Student: The target is a winged helix-turn-helix transcriptional regulator: MDTMQKLSQERVEFAANMFKLLGHPLRLRIVELLDLQGEMTVTEIQTAVEEPQSTVSIYLNRMKTVGLLTSRREGNQSFYTLAEPKLRTLLDCLRGCPLDE
The starting nanobody, numbered sequentially along its chain, is: QVQLVESGGGLVQAGGSLRLSCAASGYTSSIGLMGWFRQAPGKEREGVAAMFRSDGGTLYADSVKGRFTISRDKGKNTVYLQMDSLKPEDTATYYCAAYYRTRSGGLDVQWGQGTQVTVSS

A model of the two together, with the target as the first chain:
Amino acid sequence: MDTMQKLSQERVEFAANMFKLLGHPLRLRIVELLDLQGEMTVTEIQTAVEEPQSTVSIYLNRMKTVGLLTSRREGNQSFYTLAEPKLRTLLDCLRGCPLDE
Amino acid sequence: QVQLVESGGGLVQAGGSLRLSCAASGYTSSIGLMGWFRQAPGKEREGVAAMFRSDGGTLYADSVKGRFTISRDKGKNTVYLQMDSLKPEDTATYYCAAYYRTRSGGLDVQWGQGTQVTVSS
């Protein structure tokens, strides 16, 4: 696979991932939290979004698999962060409007 | 809050065209992105096209790129989806979505009621 073909495939995956994020409010909330906090454990994310741990874990694994998040292991804990810089651009665009009130 | 009114669905033969519209009302300055999702029976809802309010930047699903065009009126509160070269696989309920900033500074989504698009072979 040459460099130009790889870049084209990455653009297709990015657009698809953006729509998957936009179609899932919990994924969008998780991305927003990680943008603000930088790095969080599964337990910290679970507490913040107030959802069952199993639900949060499934969403995090799927988001990591598609390249939205990355994780690192330290001891017995996994720490999640944003993997894609363009997510910040998306959030900034969405945040550019006044508060709803 | 934000309210969405959508229209334009219907039955059309393959190769035909339809135009969907979605008008936002209420506190529309809180909206950062408007767009369209669709859902066929037995399938997950998928993104189709979206437009950022601030700069008019667009997103398209690969399956509709080159056939569908999202646009907006001068006021930026109504978005349109021009659907050309329609195929039977485009058959779905189409939902308008508006992503907006909540009072707490978070992000949420408002969905339209959905409009049926049916493309016959």
């Amino acid at each position: 696979m040459d460099t130009m073909q790889k870049l084209s495939q990455e653009r297709v995956e990015f657009a698809a991932n953006m729509f998957k994020l936009l179609g899932h409010p919990l994924r969008l909330r998780i991305v927003e939290l990680l943008d603000l906090q930088g790095e969080m454990t599964v337990t910290e994310i679970q507490t913040a979004v107030e959802e069952p741990q199993s639900t949060v874990s499934i969403y995090l694994n799927r988001m990591k698999t598609v390249g939205l998040l990355t994780s690192r292991r330290e001891g017995n804990q996994s720490f999640y962060t944003l993997a894609e810089p363009k997510l910040r651009t998306l959030l900034d665009c969405l945040r550019g409007c006044p508060l709803d009130e | 809050q934000v309210q969405l009114v959508e229209s334009g669905g219907g039955l059309v033969q393959a190769g035909g065209s339809l135009r969907l519209s979605c008008a936002a009302s209420g506190y529309t300055s809180s909206i950062g992105l408007m767009g369209w999702f669709r859902q066929a029976p037995g399938k997950e809802r998928e993104g189709v096209a979206a437009m950022f309010r601030s700069d008019g930047g667009t997103l398209y699903a690969d399956s509709v790129k080159g056939r569908f065009t999202i646009s907006r009126d001068k006021g930026k509160n109504t978005v349109y989806l021009q659907m050309d070269s329609l195929k039977p696989e485009d058959t779905a309920t189409y939902y308008c979505a508006a992503y907006y900033r909540t009072r707490s500074g978070g992000l949420d989504v408002q969905w339209g009621q959905g409009t049926q698009v049916t493309v016959s072979s």

Tutor: All structures and binding effects here are computed estimates, untested by experiment.

Student: Do the nanobody mutations Ser29Leu in CDR1 and Gly106Asp in CDR3 improve predicted binding, or are they a liability?

Tutor: Neither; they're neutral. Leu29 only grazes target Cys97, much as serine does, and Asp106 loses glycine's faint contact with target Glu32. The starting design remains the template, our best so far.

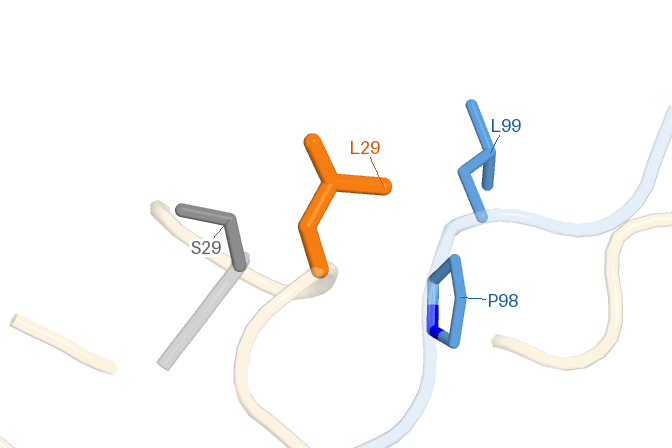
Ser29Leu near target Pro98 and Leu99, with the old side chain gray, the new one orange and target residues blue. Here and below, any dashes link polar atoms that lie close in one sampled model; only those that persist from model to model count as bonds in the text.

Student: Say whether Leu107Arg in CDR3 raises predicted binding.

Tutor: It doesn't; it lowers it sharply, and no reliable pose emerges. Leu107 rests against target Leu28, Glu32 and Leu94. That largely greasy patch probably accommodates a charged side chain poorly, despite the nearby glutamate.

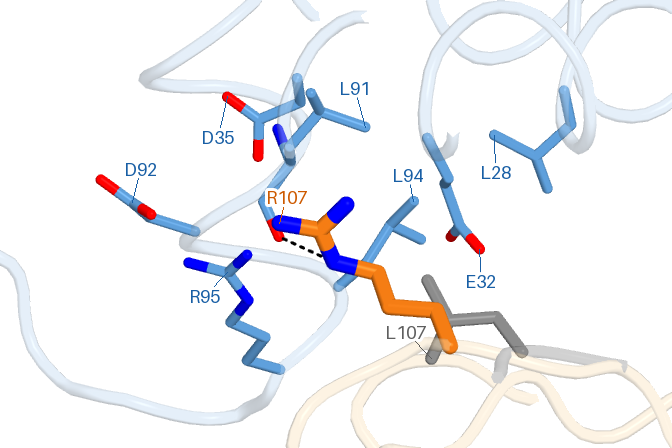
Leu107Arg amid target Leu28, Glu32 and Leu94.

Student: Classify the predicted effect of Tyr27Met with Gly32Lys, both in CDR1: is binding increased, decreased or unchanged?

Tutor: Essentially unchanged. Met27 gives up tyrosine's packing against target Asp100, and Lys32, like glycine, only brushes target Leu94. The pose shifts, bringing the nanobody's Leu59 onto target Phe14 and Ala15, which may offset the loss.

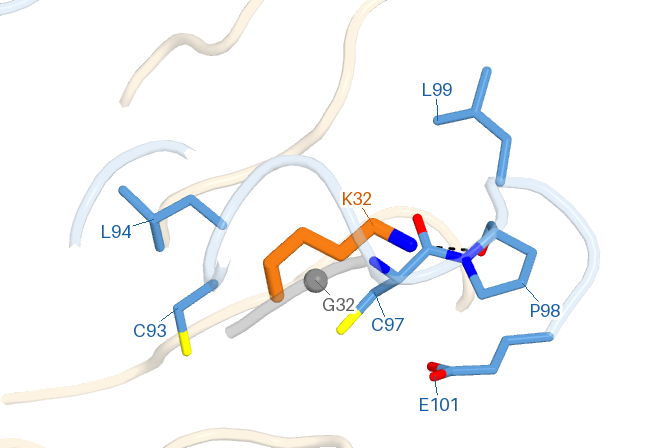
Gly32Lys near target Cys93, Leu94 and Cys97.

Student: Would Ile31Arg in CDR1 with Tyr99Phe in CDR3 be expected to tighten or loosen the grip?

Tutor: Loosen it, leaving the pose uncertain. Tyr99 packs against target Leu22 and Leu28 and hydrogen-bonds to the Leu22 backbone, while Ile31 hardly reaches target Cys97. Phenylalanine lacks the hydroxyl for that bond, a plausible cause, though Arg31 could contribute.

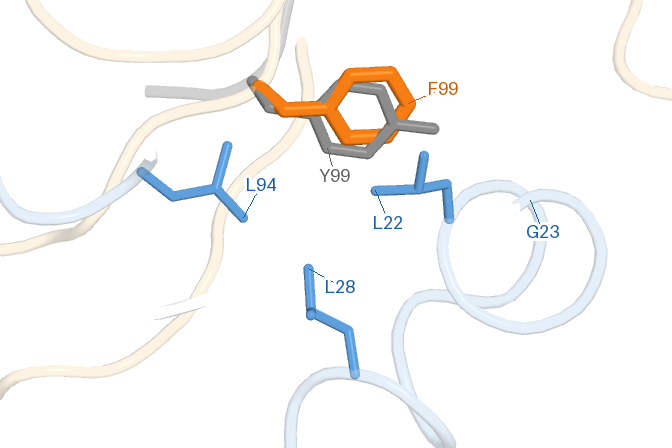
Tyr99Phe, laid onto the earlier design's pose, near target Leu22, Leu28 and Leu94.

Student: Say whether Arg53Ile in CDR2 hurts or helps predicted binding.

Tutor: Neither. Arg53 lies against target Cys97, while isoleucine finds no lasting contact, so that interaction seems dispensable.

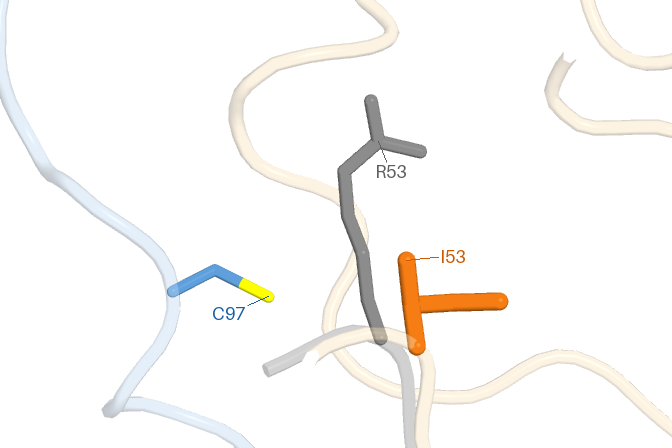
Arg53Ile beside target Cys97.

Student: Do Tyr27Gly and Ile31Leu in CDR1, with Thr102Val in CDR3, improve predicted binding, or are they a liability?

Tutor: Neither; they're neutral. Tyrosine's packing against target Asp100 disappears, as do the faint contacts of positions 31 and 102 with target Cys97 and Leu99. These contacts with the target's tail appear to contribute little.

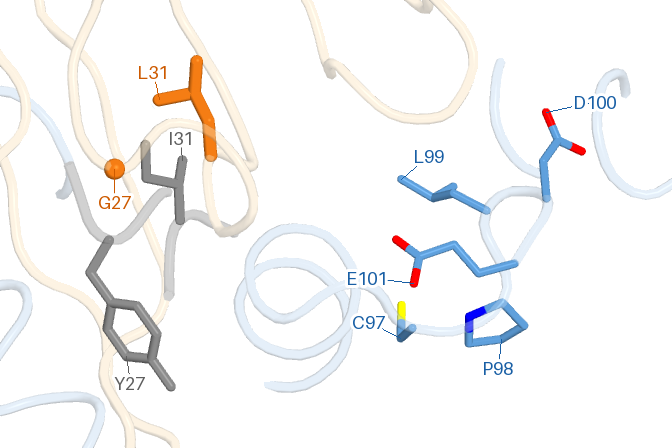
Tyr27Gly and Ile31Leu along target Cys97 to Glu101.

Student: Say whether Gly32Arg in CDR1 raises predicted binding.

Tutor: It doesn't; binding is flat. Where glycine scarcely reaches the target, arginine hydrogen-bonds to the Leu94 backbone and packs along Leu94, Arg95 and Gly96. But the pose shifts and the nanobody's Phe52 trades target Leu90 for Met18. Added contacts need not bring a net gain, and we keep the starting template.

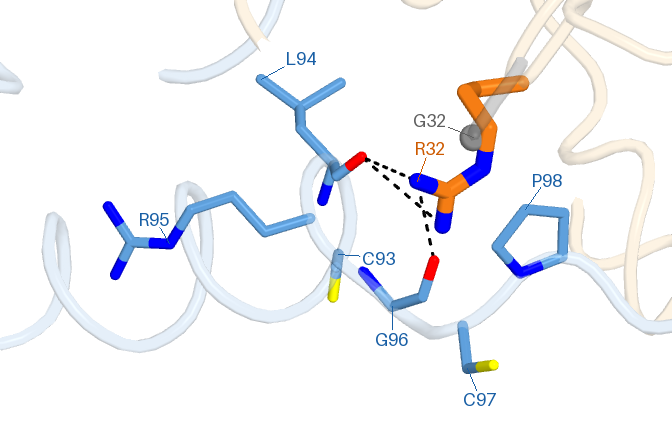
Gly32Arg beside target Leu94, Arg95 and Gly96.

Student: Classify the predicted effect of Phe52Leu in CDR2 on binding.

Tutor: Increased, so this becomes the template. Phenylalanine sits against target Leu90 and Cys93; leucine keeps Cys93 and meets Thr3 and Met4 instead of Leu90. The nanobody shifts, and its Leu59 gains target Met4, Phe14 and Ala15. A smaller, flexible hydrophobic side chain may let the surfaces settle together better.

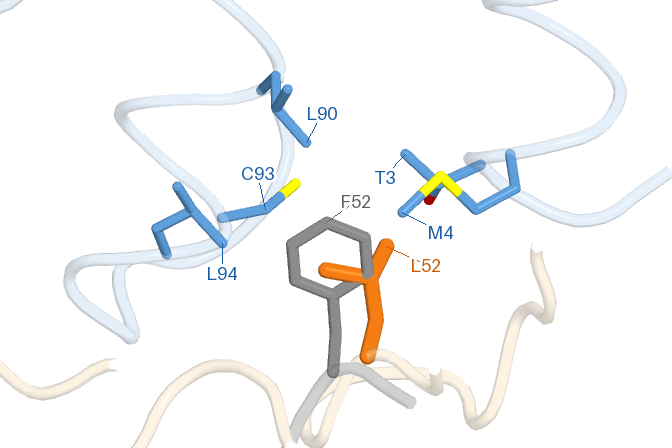
Phe52Leu among target Thr3, Met4, Leu90 and Cys93.

Student: Would Leu33Pro in CDR1 with Tyr99Trp in CDR3 tighten or loosen the modeled grip?

Tutor: Tighten it, and both carry forward. Pro33 keeps leucine's contact with target Leu94 and adds Cys97. Trp99 preserves the bond to the target's Leu22 backbone, presumably through its ring NH, and packs against Leu94 in place of Leu28. The pose moves again, taking the nanobody's Leu52 from target Thr3 and Met4 to Leu22. Neither mutation can be credited alone.

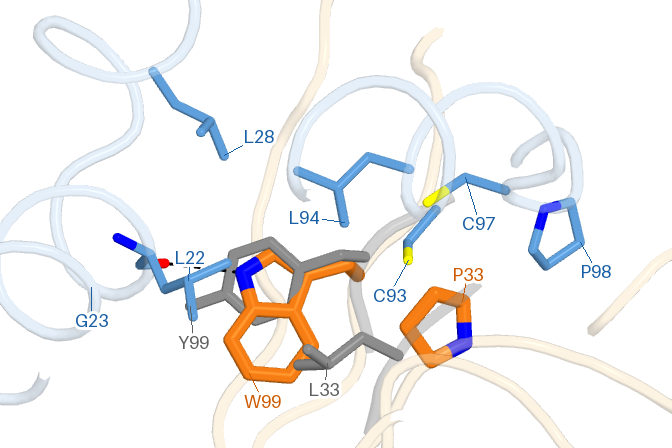
Tyr99Trp and Leu33Pro near target Leu22, Leu94 and Cys97.

Student: Say whether Leu52Lys hurts or helps predicted binding.

Tutor: It hurts badly. Lysine keeps target Cys93 but loses Leu22, probably because a charge suits this hydrophobic patch poorly. Elsewhere, CDR1 loses packing against target Pro98 and Glu101, and the nanobody's Arg101 comes close to the like-charged target Arg95.

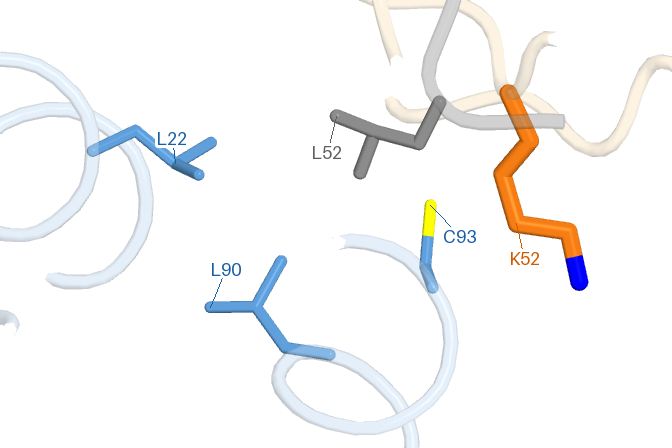
Leu52Lys near target Leu22, Leu90 and Cys93.

Student: Do Arg53Ser and Ser54Pro in CDR2, with Tyr100Phe in CDR3, improve predicted binding, or are they a liability?

Tutor: Neither; they're neutral. Ser53 keeps only a trace of arginine's contact with target Cys93, and position 54 stays unengaged. Phe100 lies against target Asp100 as tyrosine does, so that hydroxyl seems unnecessary.

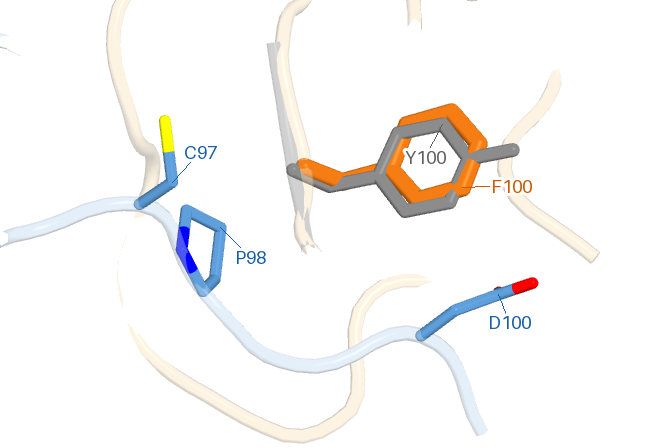
Tyr100Phe near target Cys97, Pro98 and Asp100.

Student: Say whether Ser29Ile, Leu52Pro and Tyr100His together raise predicted binding.

Tutor: They don't; they lower it greatly. Position 29 has no stable contact either way, and His100 still meets target Asp100. Pro52, however, exchanges target Leu22 and Cys93 for Leu90 alone. Short, rigid proline is the likeliest culprit, though this variant doesn't isolate it.

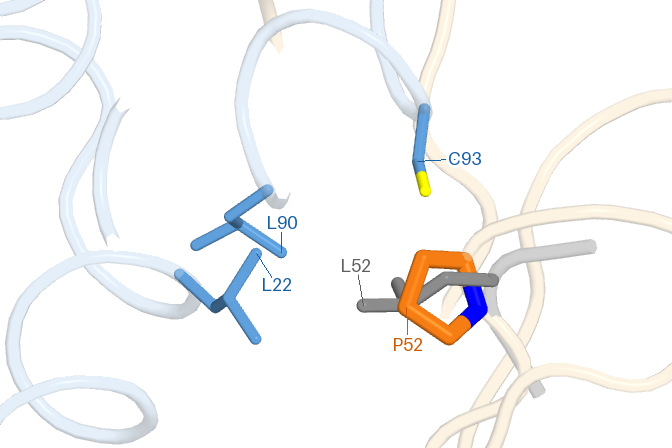
Leu52Pro near target Leu22, Leu90 and Cys93.

Student: Classify the predicted effect of Leu52Met, Arg53Ser and Gly106Ala on binding.

Tutor: Increased, and all three enter the template. Met52 retains target Leu22 and Cys93 and adds Leu90 and Leu94, suggesting that its long, flexible side chain fills the patch better. Ser53 only skims Cys93, while Ala106 packs against target Arg29, where glycine has no stable contact. The gain belongs to the combination.

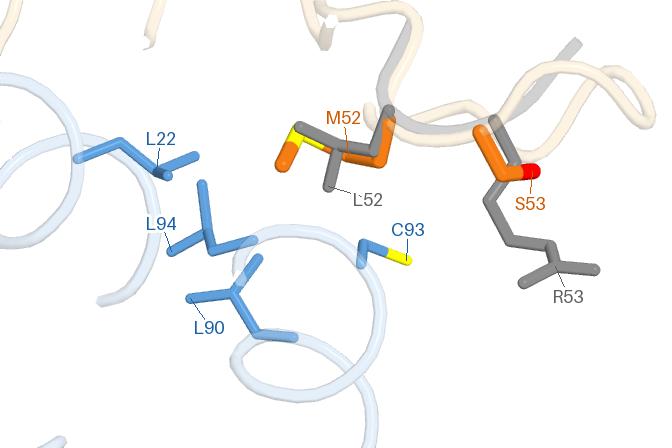
Leu52Met and Arg53Ser near target Leu22, Leu90, Cys93 and Leu94.

Student: Would Gly26Ile in CDR1, Leu59Asn in CDR2 and Trp99Phe tighten or loosen the modeled grip?

Tutor: Loosen it severely, with no dependable pose. In the template, Gly26 shares a backbone hydrogen bond with target Glu101, Leu59 covers target Ala15, Met18 and Phe19, and Trp99 bonds to the target's Leu22 backbone. Asparagine puts a polar group on a greasy surface, phenylalanine again removes the donor, and isoleucine may strain the loop. Any of these could matter.

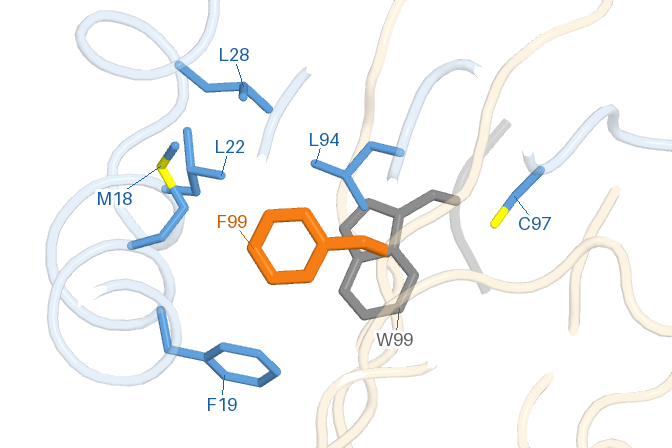
Trp99Phe near target Leu22, Leu28 and Leu94.

Student: Say whether Ser53Val hurts or helps predicted binding.

Tutor: Neither. Valine packs against target Cys93 more fully than serine, but the nanobody's Met52 loses target Leu90, perhaps canceling any benefit.

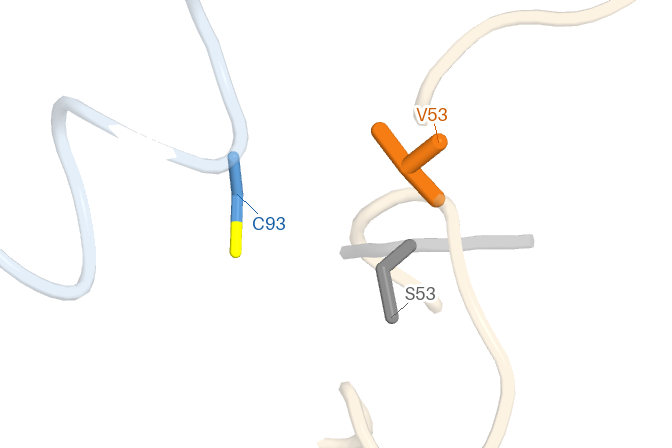
Ser53Val beside target Cys93.

Student: Do Ser30Val in CDR1 and Trp99Tyr improve predicted binding, or are they a liability?

Tutor: They're a liability. Val30, like serine, only brushes the target around Pro98. Tyr99 keeps the backbone bond to target Leu22 and the packing against Leu22 and Leu94, even adding Leu28. The contacts don't explain the drop; tryptophan's larger ring may fit better, but Val30 could also be responsible.

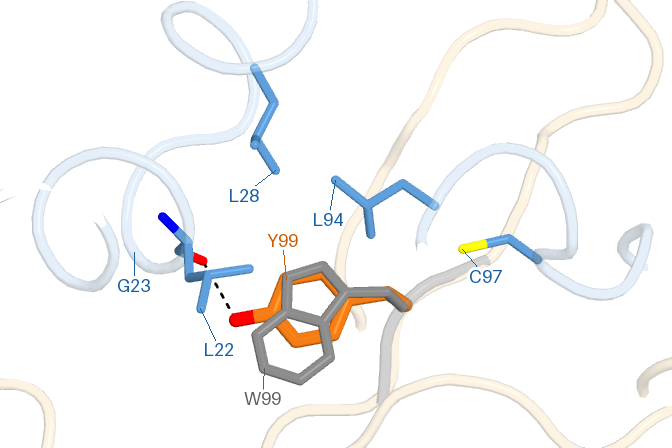
Trp99Tyr near target Leu22, Leu28 and Leu94.

Student: Say whether Gly26Arg with Tyr100Val raises predicted binding.

Tutor: It doesn't; binding is flat, so the template stays. Arg26 loses glycine's backbone bond to target Glu101. Val100 still packs against target Asp100, and the nanobody's Gln110 gains a hydrogen bond to that aspartate, possibly compensating.

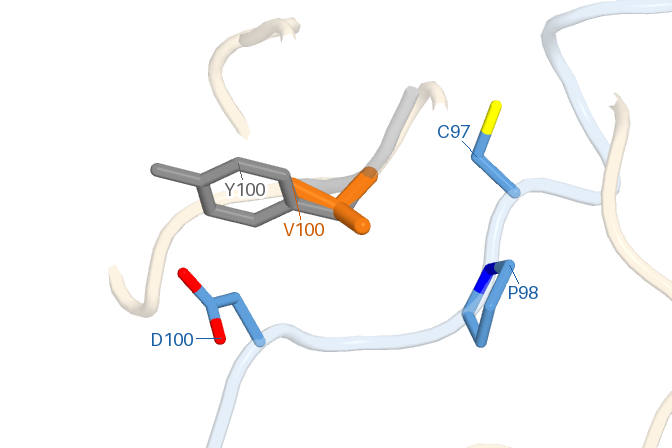
Tyr100Val near target Cys97, Pro98 and Asp100.

Student: Which design is best overall?

Tutor: The one carrying Leu33Pro, Phe52Met, Arg53Ser, Tyr99Trp and Gly106Ala. It has a confidently modeled interface and is predicted to bind far better than the start: QVQLVESGGGLVQAGGSLRLSCAASGYTSSIGPMGWFRQAPGKEREGVAAMMSSDGGTLYADSVKGRFTISRDKGKNTVYLQMDSLKPEDTATYYCAAWYRTRSGALDVQWGQGTQVTVSS

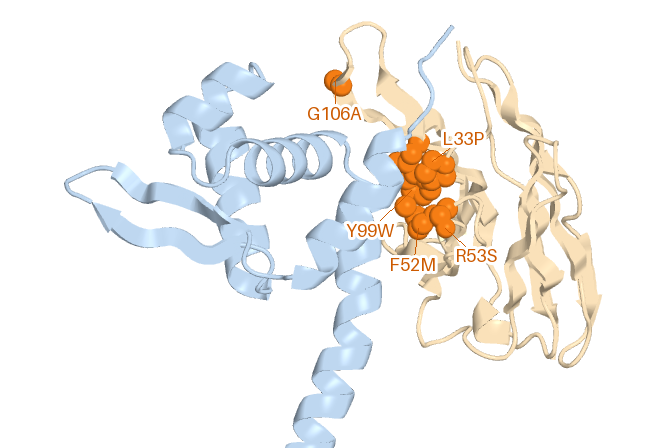
The final complex, with the target pale blue, the nanobody pale orange and side chains that differ from the start as orange spheres.

Student: What does this target want from a binder?

Tutor: The predictions favor hydrophobic coverage of its helices. Nanobody position 52 does best with a flexible nonpolar side chain, with methionine spanning target Leu22, Leu90, Cys93 and Leu94 in the best design. Position 99 appears to want an aromatic ring that can hydrogen-bond to the target's Leu22 backbone, preferably tryptophan. Keep Leu107 against target Leu94 and Glu32, and the nanobody's Phe37, Ala50 and Leu59 around target Phe19.

In the final model, salt bridges supplement this core, joining nanobody Arg101 to target Glu32 and nanobody Asp108 to target Arg29, though no variant probes them. Nanobody positions 27, 53 and 100 look tolerant. Avoid a positive charge at 52 or 107, and be wary of proline at 52, a polar residue at 59 and phenylalanine at 99, although those three appear only alongside other mutations.